Q: The target is a bacterial NYN domain-containing protein: MKIYAFIDSQNLNLAIKDSGWTLDFSRFFIYLKDKYKVSKTFLFIGYVAGNEALYTYLQKIGYVLVFKPTLEYKKEGERFTKGNVDAELVLHSMIEYPNYDKAIIVTGDGDFHCLIEYLEKQEKLLKLFIPNSRKFSALLRRFRRYFIFVSNLENKLSKLKERE

The starting minibinder is: MAGALRKVREAYEQLDSLSPEDQRIVLAFLEEALPRLRELVRAEGPGSPEAQELLREIDELEAEVRAAMANQ

A: All structures and binding outcomes here come from prediction, not measurement.

Q: What happens when binder Phe29 is changed to Arg?

A: Phe29, on helix 2, rests against the target's Val90, Met94, Cys114, Leu115 and Tyr118. The mutation is predicted to diminish binding, so the starting design remains the parent sequence, the one each candidate is built from. The binder docks differently, with Arg29 touching target His92 and forming a salt bridge with Glu88. A charged side chain probably cannot settle into the hydrophobic patch that holds the ring.

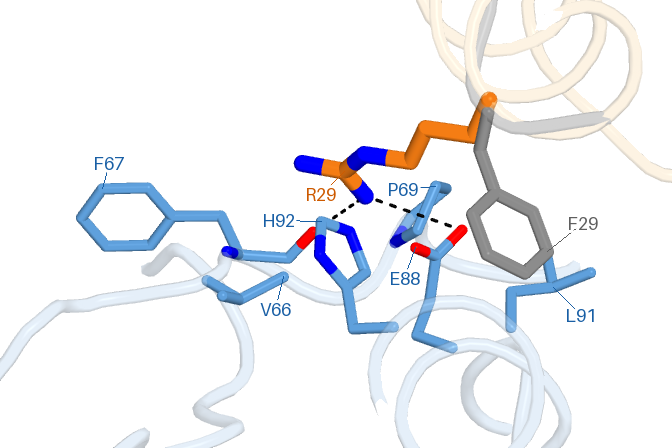
Phe29 to Arg, with the old binder laid onto the new pose: old side chain gray, new one orange, and target residues, including Glu88 and His92, blue. The close-ups each come from a single predicted structure, whose polar contacts are dashed; the discussion ignores those that don't recur across predictions.

Q: What about binder Ala33 to Tyr?

A: Ala33, a turn further along helix 2, just grazes target Cys114. Predicted affinity falls sharply, and no reliable binding arrangement emerges. There may be too little room here for a ring.

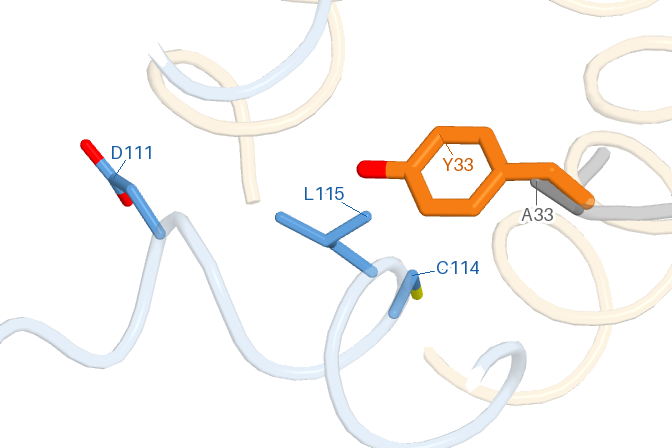
Ala33 to Tyr, with target Asp111, Cys114 and Leu115.

Q: And Ala4 to Leu, on the binder's helix 1?

A: Ala4 sits against target Asp111. This candidate comes out far behind in the prediction. Its placement is uncertain, but a methyl group plausibly lets the helix approach the target loop more closely than leucine can.

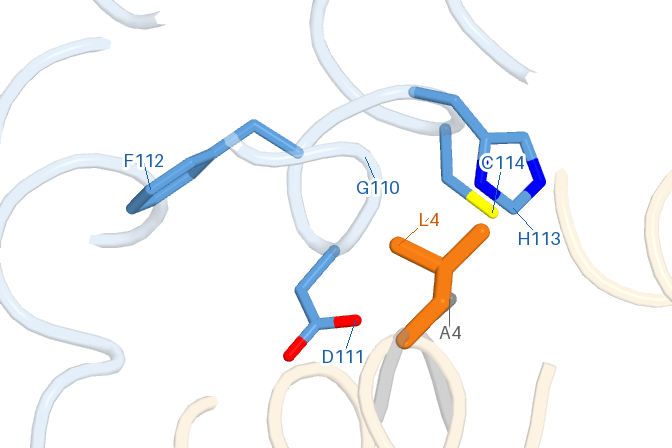
Ala4 to Leu, overlaid on the parent pose near target Asp111 and Phe112.

Q: How does binder Phe29 to Ile fare?

A: The phenyl ring spans the target patch from Val90 to Tyr118. With isoleucine, the modelled interaction gets much weaker, leaving no trustworthy contacts. Being hydrophobic seems insufficient: a shorter, branched side chain probably cannot cover the same surface.

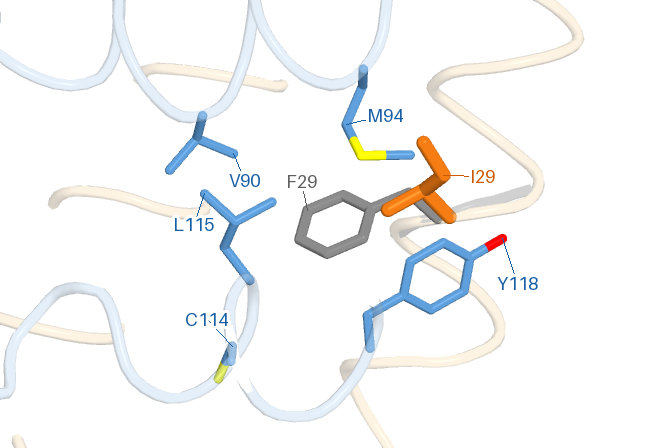
Phe29 to Ile, overlaid on the parent pose near target Val90, Met94 and Tyr118.

Q: What does binder Ala33 to Ile do?

A: It replaces the methyl group that brushes target Cys114, and is predicted to diminish binding greatly. The binder finds no convincing position. As with tyrosine, added bulk may hold helix 2 away from the target.

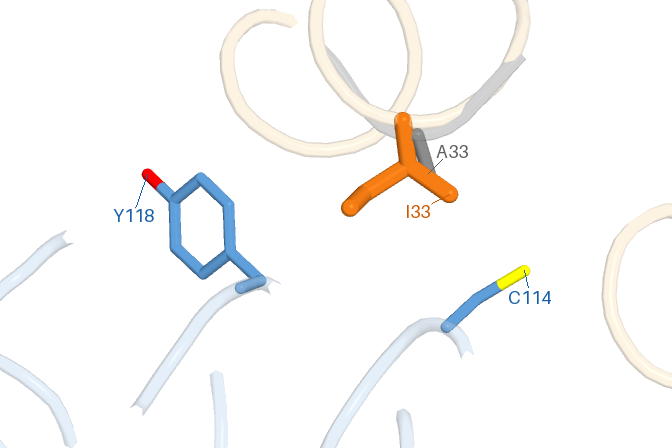
Ala33 to Ile, overlaid on the parent pose beside target Cys114 and Tyr118.

Q: How about binder Phe29 to Trp?

A: Phe29 nestles among target residues including Met94, Leu115 and Tyr118. Predicted affinity falls steeply with tryptophan, and the docking is unresolved. The side chain is still aromatic, but its double ring is probably too large for the site.

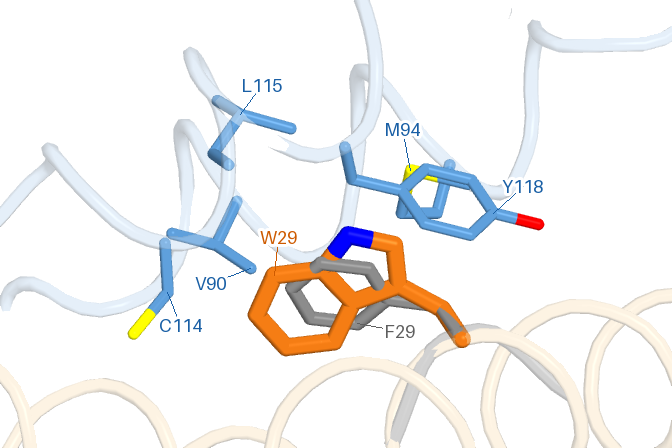
Phe29 to Trp, overlaid on the parent pose near target Met94, Leu115 and Tyr118.

Q: And binder Ile25 to Phe?

A: Ile25, on helix 2, contacts target Met94, Tyr97 and Pro98. The candidate comes out well behind the parent sequence in the prediction, without a dependable pose. Both residues are nonpolar, so shape is the likely issue: a rigid ring may not fit where compact isoleucine does.

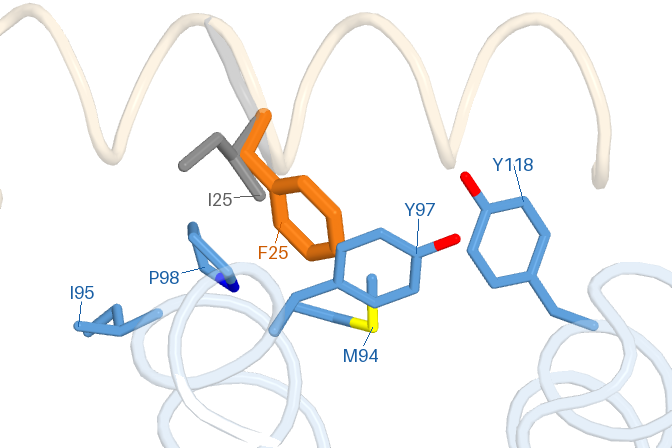
Ile25 to Phe, overlaid on the parent pose near target Met94, Tyr97 and Pro98.

Q: What follows from binder Gly3 to His?

A: Gly3, early in helix 1, makes only glancing contact with target Asp111. The modelled interaction gets far weaker, and the histidine's contacts cannot be assigned reliably. It might crowd the target loop, though so faint a starting contact explains little.

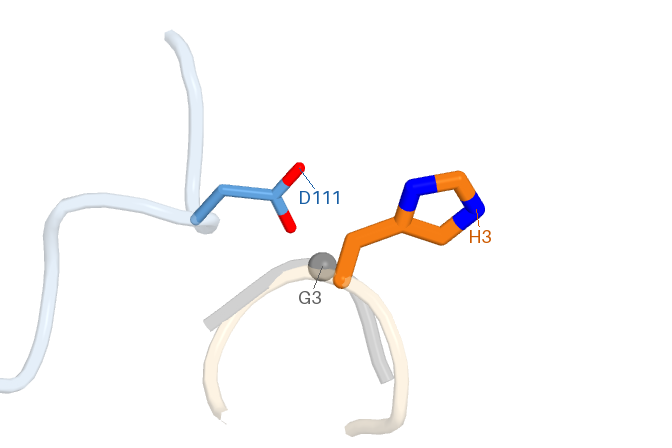
Gly3 to His, with target Asp111.

Q: What about binder Phe29 to Tyr?

A: This adds a hydroxyl to the ring lying against target Val90, Met94 and Leu115. Predicted affinity falls a long way, with no clear bound arrangement. The hydroxyl may clash, or be buried without a hydrogen-bond partner. Alongside Arg, Ile and Trp, this suggests a site closely matched to phenylalanine.

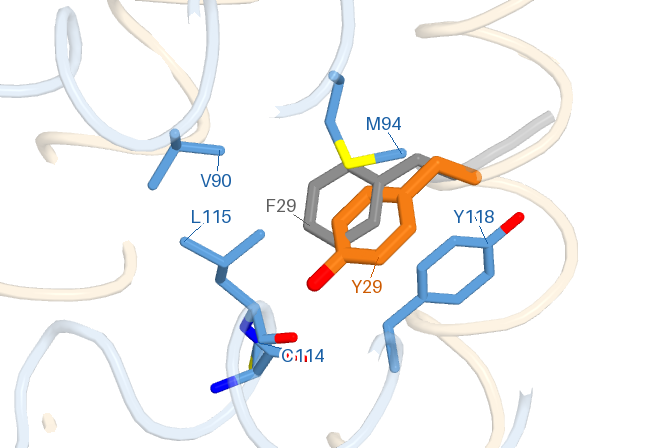
Phe29 to Tyr, overlaid on the parent pose near target Val90, Met94 and Leu115.

Q: How does binder Ala4 to Tyr compare?

A: Ala4 tucks against target Asp111, and this mutation is predicted to diminish binding severely. No credible pose results. Leucine and tyrosine differ chemically but both outsize alanine, which points to limited space.

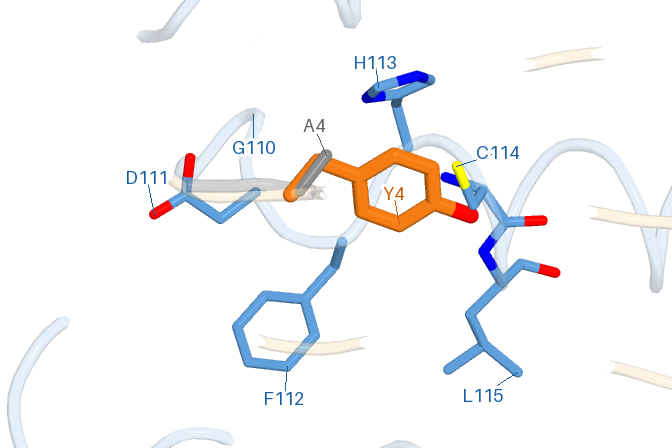
Ala4 to Tyr, overlaid on the parent pose near target Asp111, Phe112 and His113.

Q: And binder Asp22 to Trp?

A: Asp22, near the start of helix 2, touches target Ile95. The candidate comes out far behind in the prediction, its position on the target unclear. Tryptophan might seem a natural partner for isoleucine, but it may be too bulky. Aspartate also tends to stabilize the beginning of a helix.

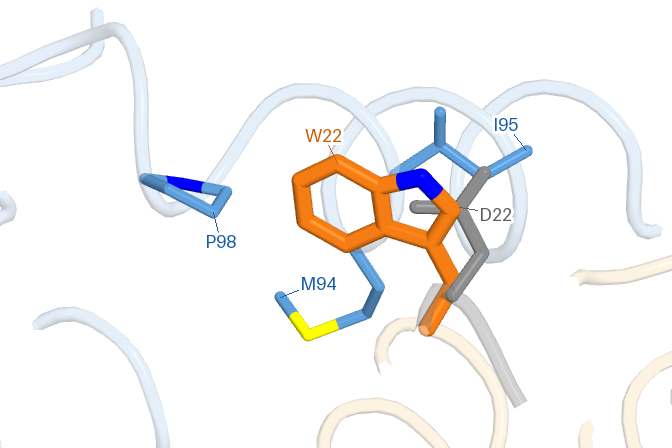
Asp22 to Trp, with target Met94, Ile95 and Pro98.

Q: What does binder Ala33 to Arg give?

A: Ala33 only skims target Cys114. With arginine, the modelled interaction gets much weaker and has no settled geometry. Aromatic, branched and charged replacements all fare alike, so small size is probably what matters. A light contact need not mean spare room.

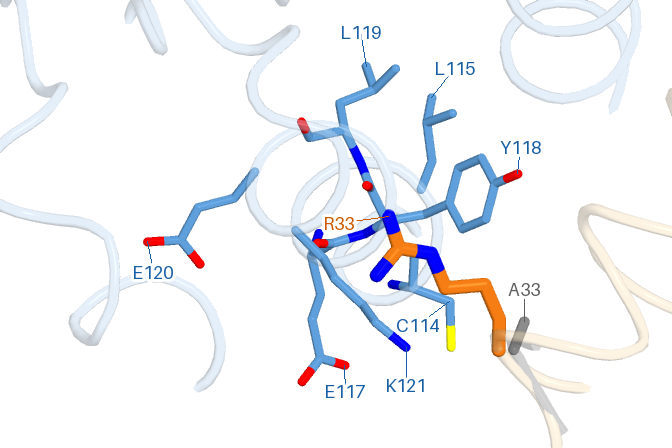
Ala33 to Arg, overlaid on the parent pose near target Cys114, Glu117 and Tyr118.

Q: How about binder Arg6 to Glu?

A: Arg6, on helix 1, forms a salt bridge with target Asp111. Predicted affinity falls heavily, and the binder cannot be placed with confidence. Reversing the charge likely turns attraction to this acidic loop into repulsion.

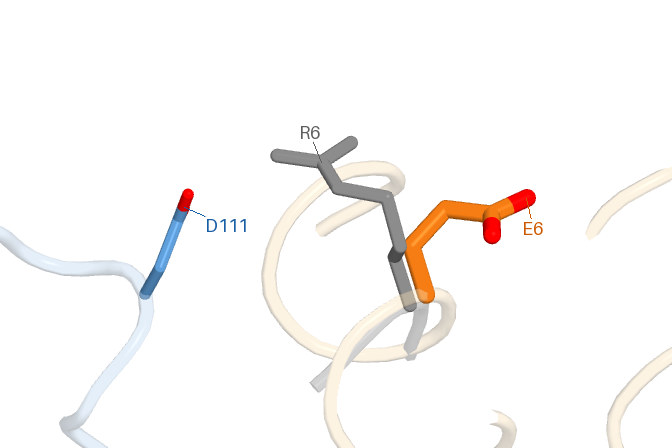
Arg6 to Glu, overlaid on the parent pose beside target Asp111.

Q: And binder Glu10 to Gly?

A: Glu10, on helix 1, lies against target Ala87. The mutation is predicted to boost binding greatly, and this candidate becomes the parent sequence. Gly10 hardly reaches Ala87. Elsewhere, the backbone of binder Ala4 gains a hydrogen bond to target Asp111, and binder Leu18 meets target Leu91. Binder Lys7 loses its salt bridge to target Asp109, and binder Val26 leaves Leu91. A plausible reason for the gain is the removal of a negative charge near the target's Asp86 and Glu88.

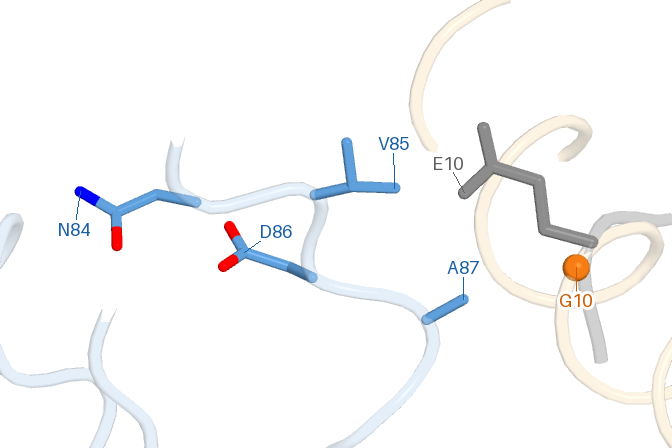
Glu10 to Gly, with target Asn84, Val85, Asp86 and Ala87.

Q: What happens with binder Gly10 to Phe?

A: Gly10 has only that faint contact with target Ala87. Predicted affinity is about unchanged, so the parent sequence keeps glycine. Phe10 lies against target Ala87, Glu88 and Leu91, and binder Lys7 also reaches Ala87. However, binder Leu18 loses target Leu91, and binder Phe29 loses target Cys114, so gains and losses may cancel. Since tiny and large neutral residues both serve, glutamate's drawback is more likely charge than size.

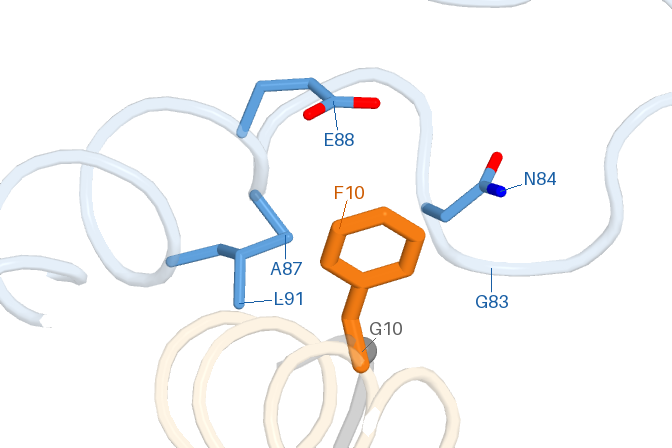
Gly10 to Phe, with target Ala87, Glu88 and Leu91.

Q: What about binder Val8 to Met?

A: Val8, on helix 1, scarcely reaches target Cys114. The candidate comes out ahead in the prediction, so Met8 joins Gly10 in the parent sequence. Methionine packs against Cys114, probably because its longer, flexible side chain spans a gap that valine cannot. Binder Phe29 and Ala33 give up their packing on that cysteine, and binder Met1 eases away from target Leu139.

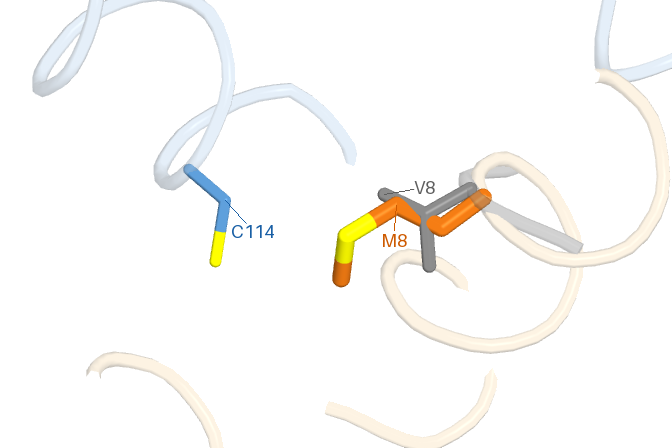
Val8 to Met, with target Cys114.

Q: And binder Met1 to Asn?

A: Met1, in the loop before helix 1, lightly brushes target His113 and Leu139. The modelled interaction gets weaker, so methionine stays. Asn1 does form a hydrogen bond to target His113, but an exposed bond competes with water and may not repay the loss of even light nonpolar contact.

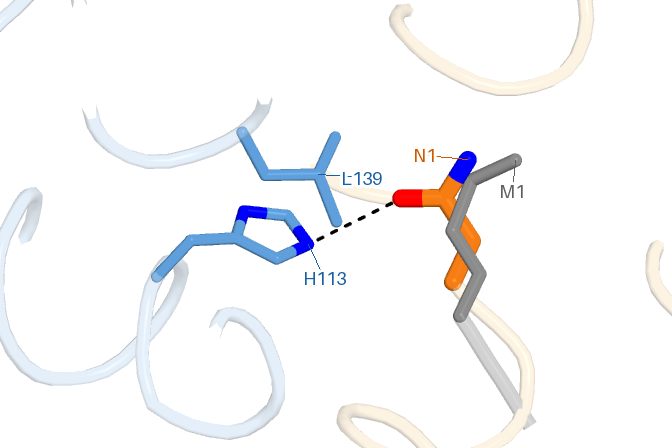
Met1 to Asn, with target His113 and Leu139.

Q: Which candidate ranks highest overall?

A: The one carrying Glu10 to Gly and Val8 to Met, which comes out far ahead of the start and has a confidently predicted interface: MAGALRKMRGAYEQLDSLSPEDQRIVLAFLEEALPRLRELVRAEGPGSPEAQELLREIDELEAEVRAAMANQ

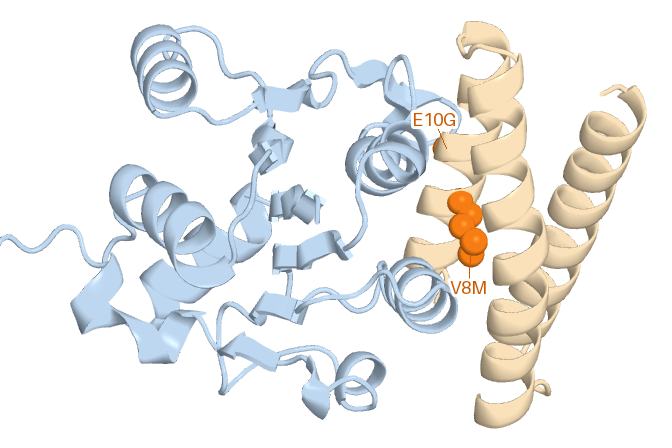
The whole final complex, with the target pale blue, the binder pale orange, and the changed positions, Gly10 and Met8, as orange spheres.

Q: What does this target want from a binder?

A: The predictions favor a closely fitted hydrophobic core. On binder helix 2, that means phenylalanine at 29 against target Val90, Met94, Leu115 and Tyr118, and isoleucine at 25 against target Met94 and Pro98. Binder Leu18, Leu37 and Leu40 extend the nonpolar contact, though no candidate tests them.

On helix 1, they favor methionine at 8 to reach target Cys114, and an uncharged residue, glycine or phenylalanine, at 10. Positive charge appears to suit the area around target Asp111: binder Lys7 keeps a salt bridge there, and arginine is preferred to glutamate at 6.

They disfavor acidic residues at binder positions 6 and 10, extra bulk at 3, 4 and 33, tryptophan at 22, phenylalanine at 25, asparagine at 1, and even close relatives of phenylalanine at 29.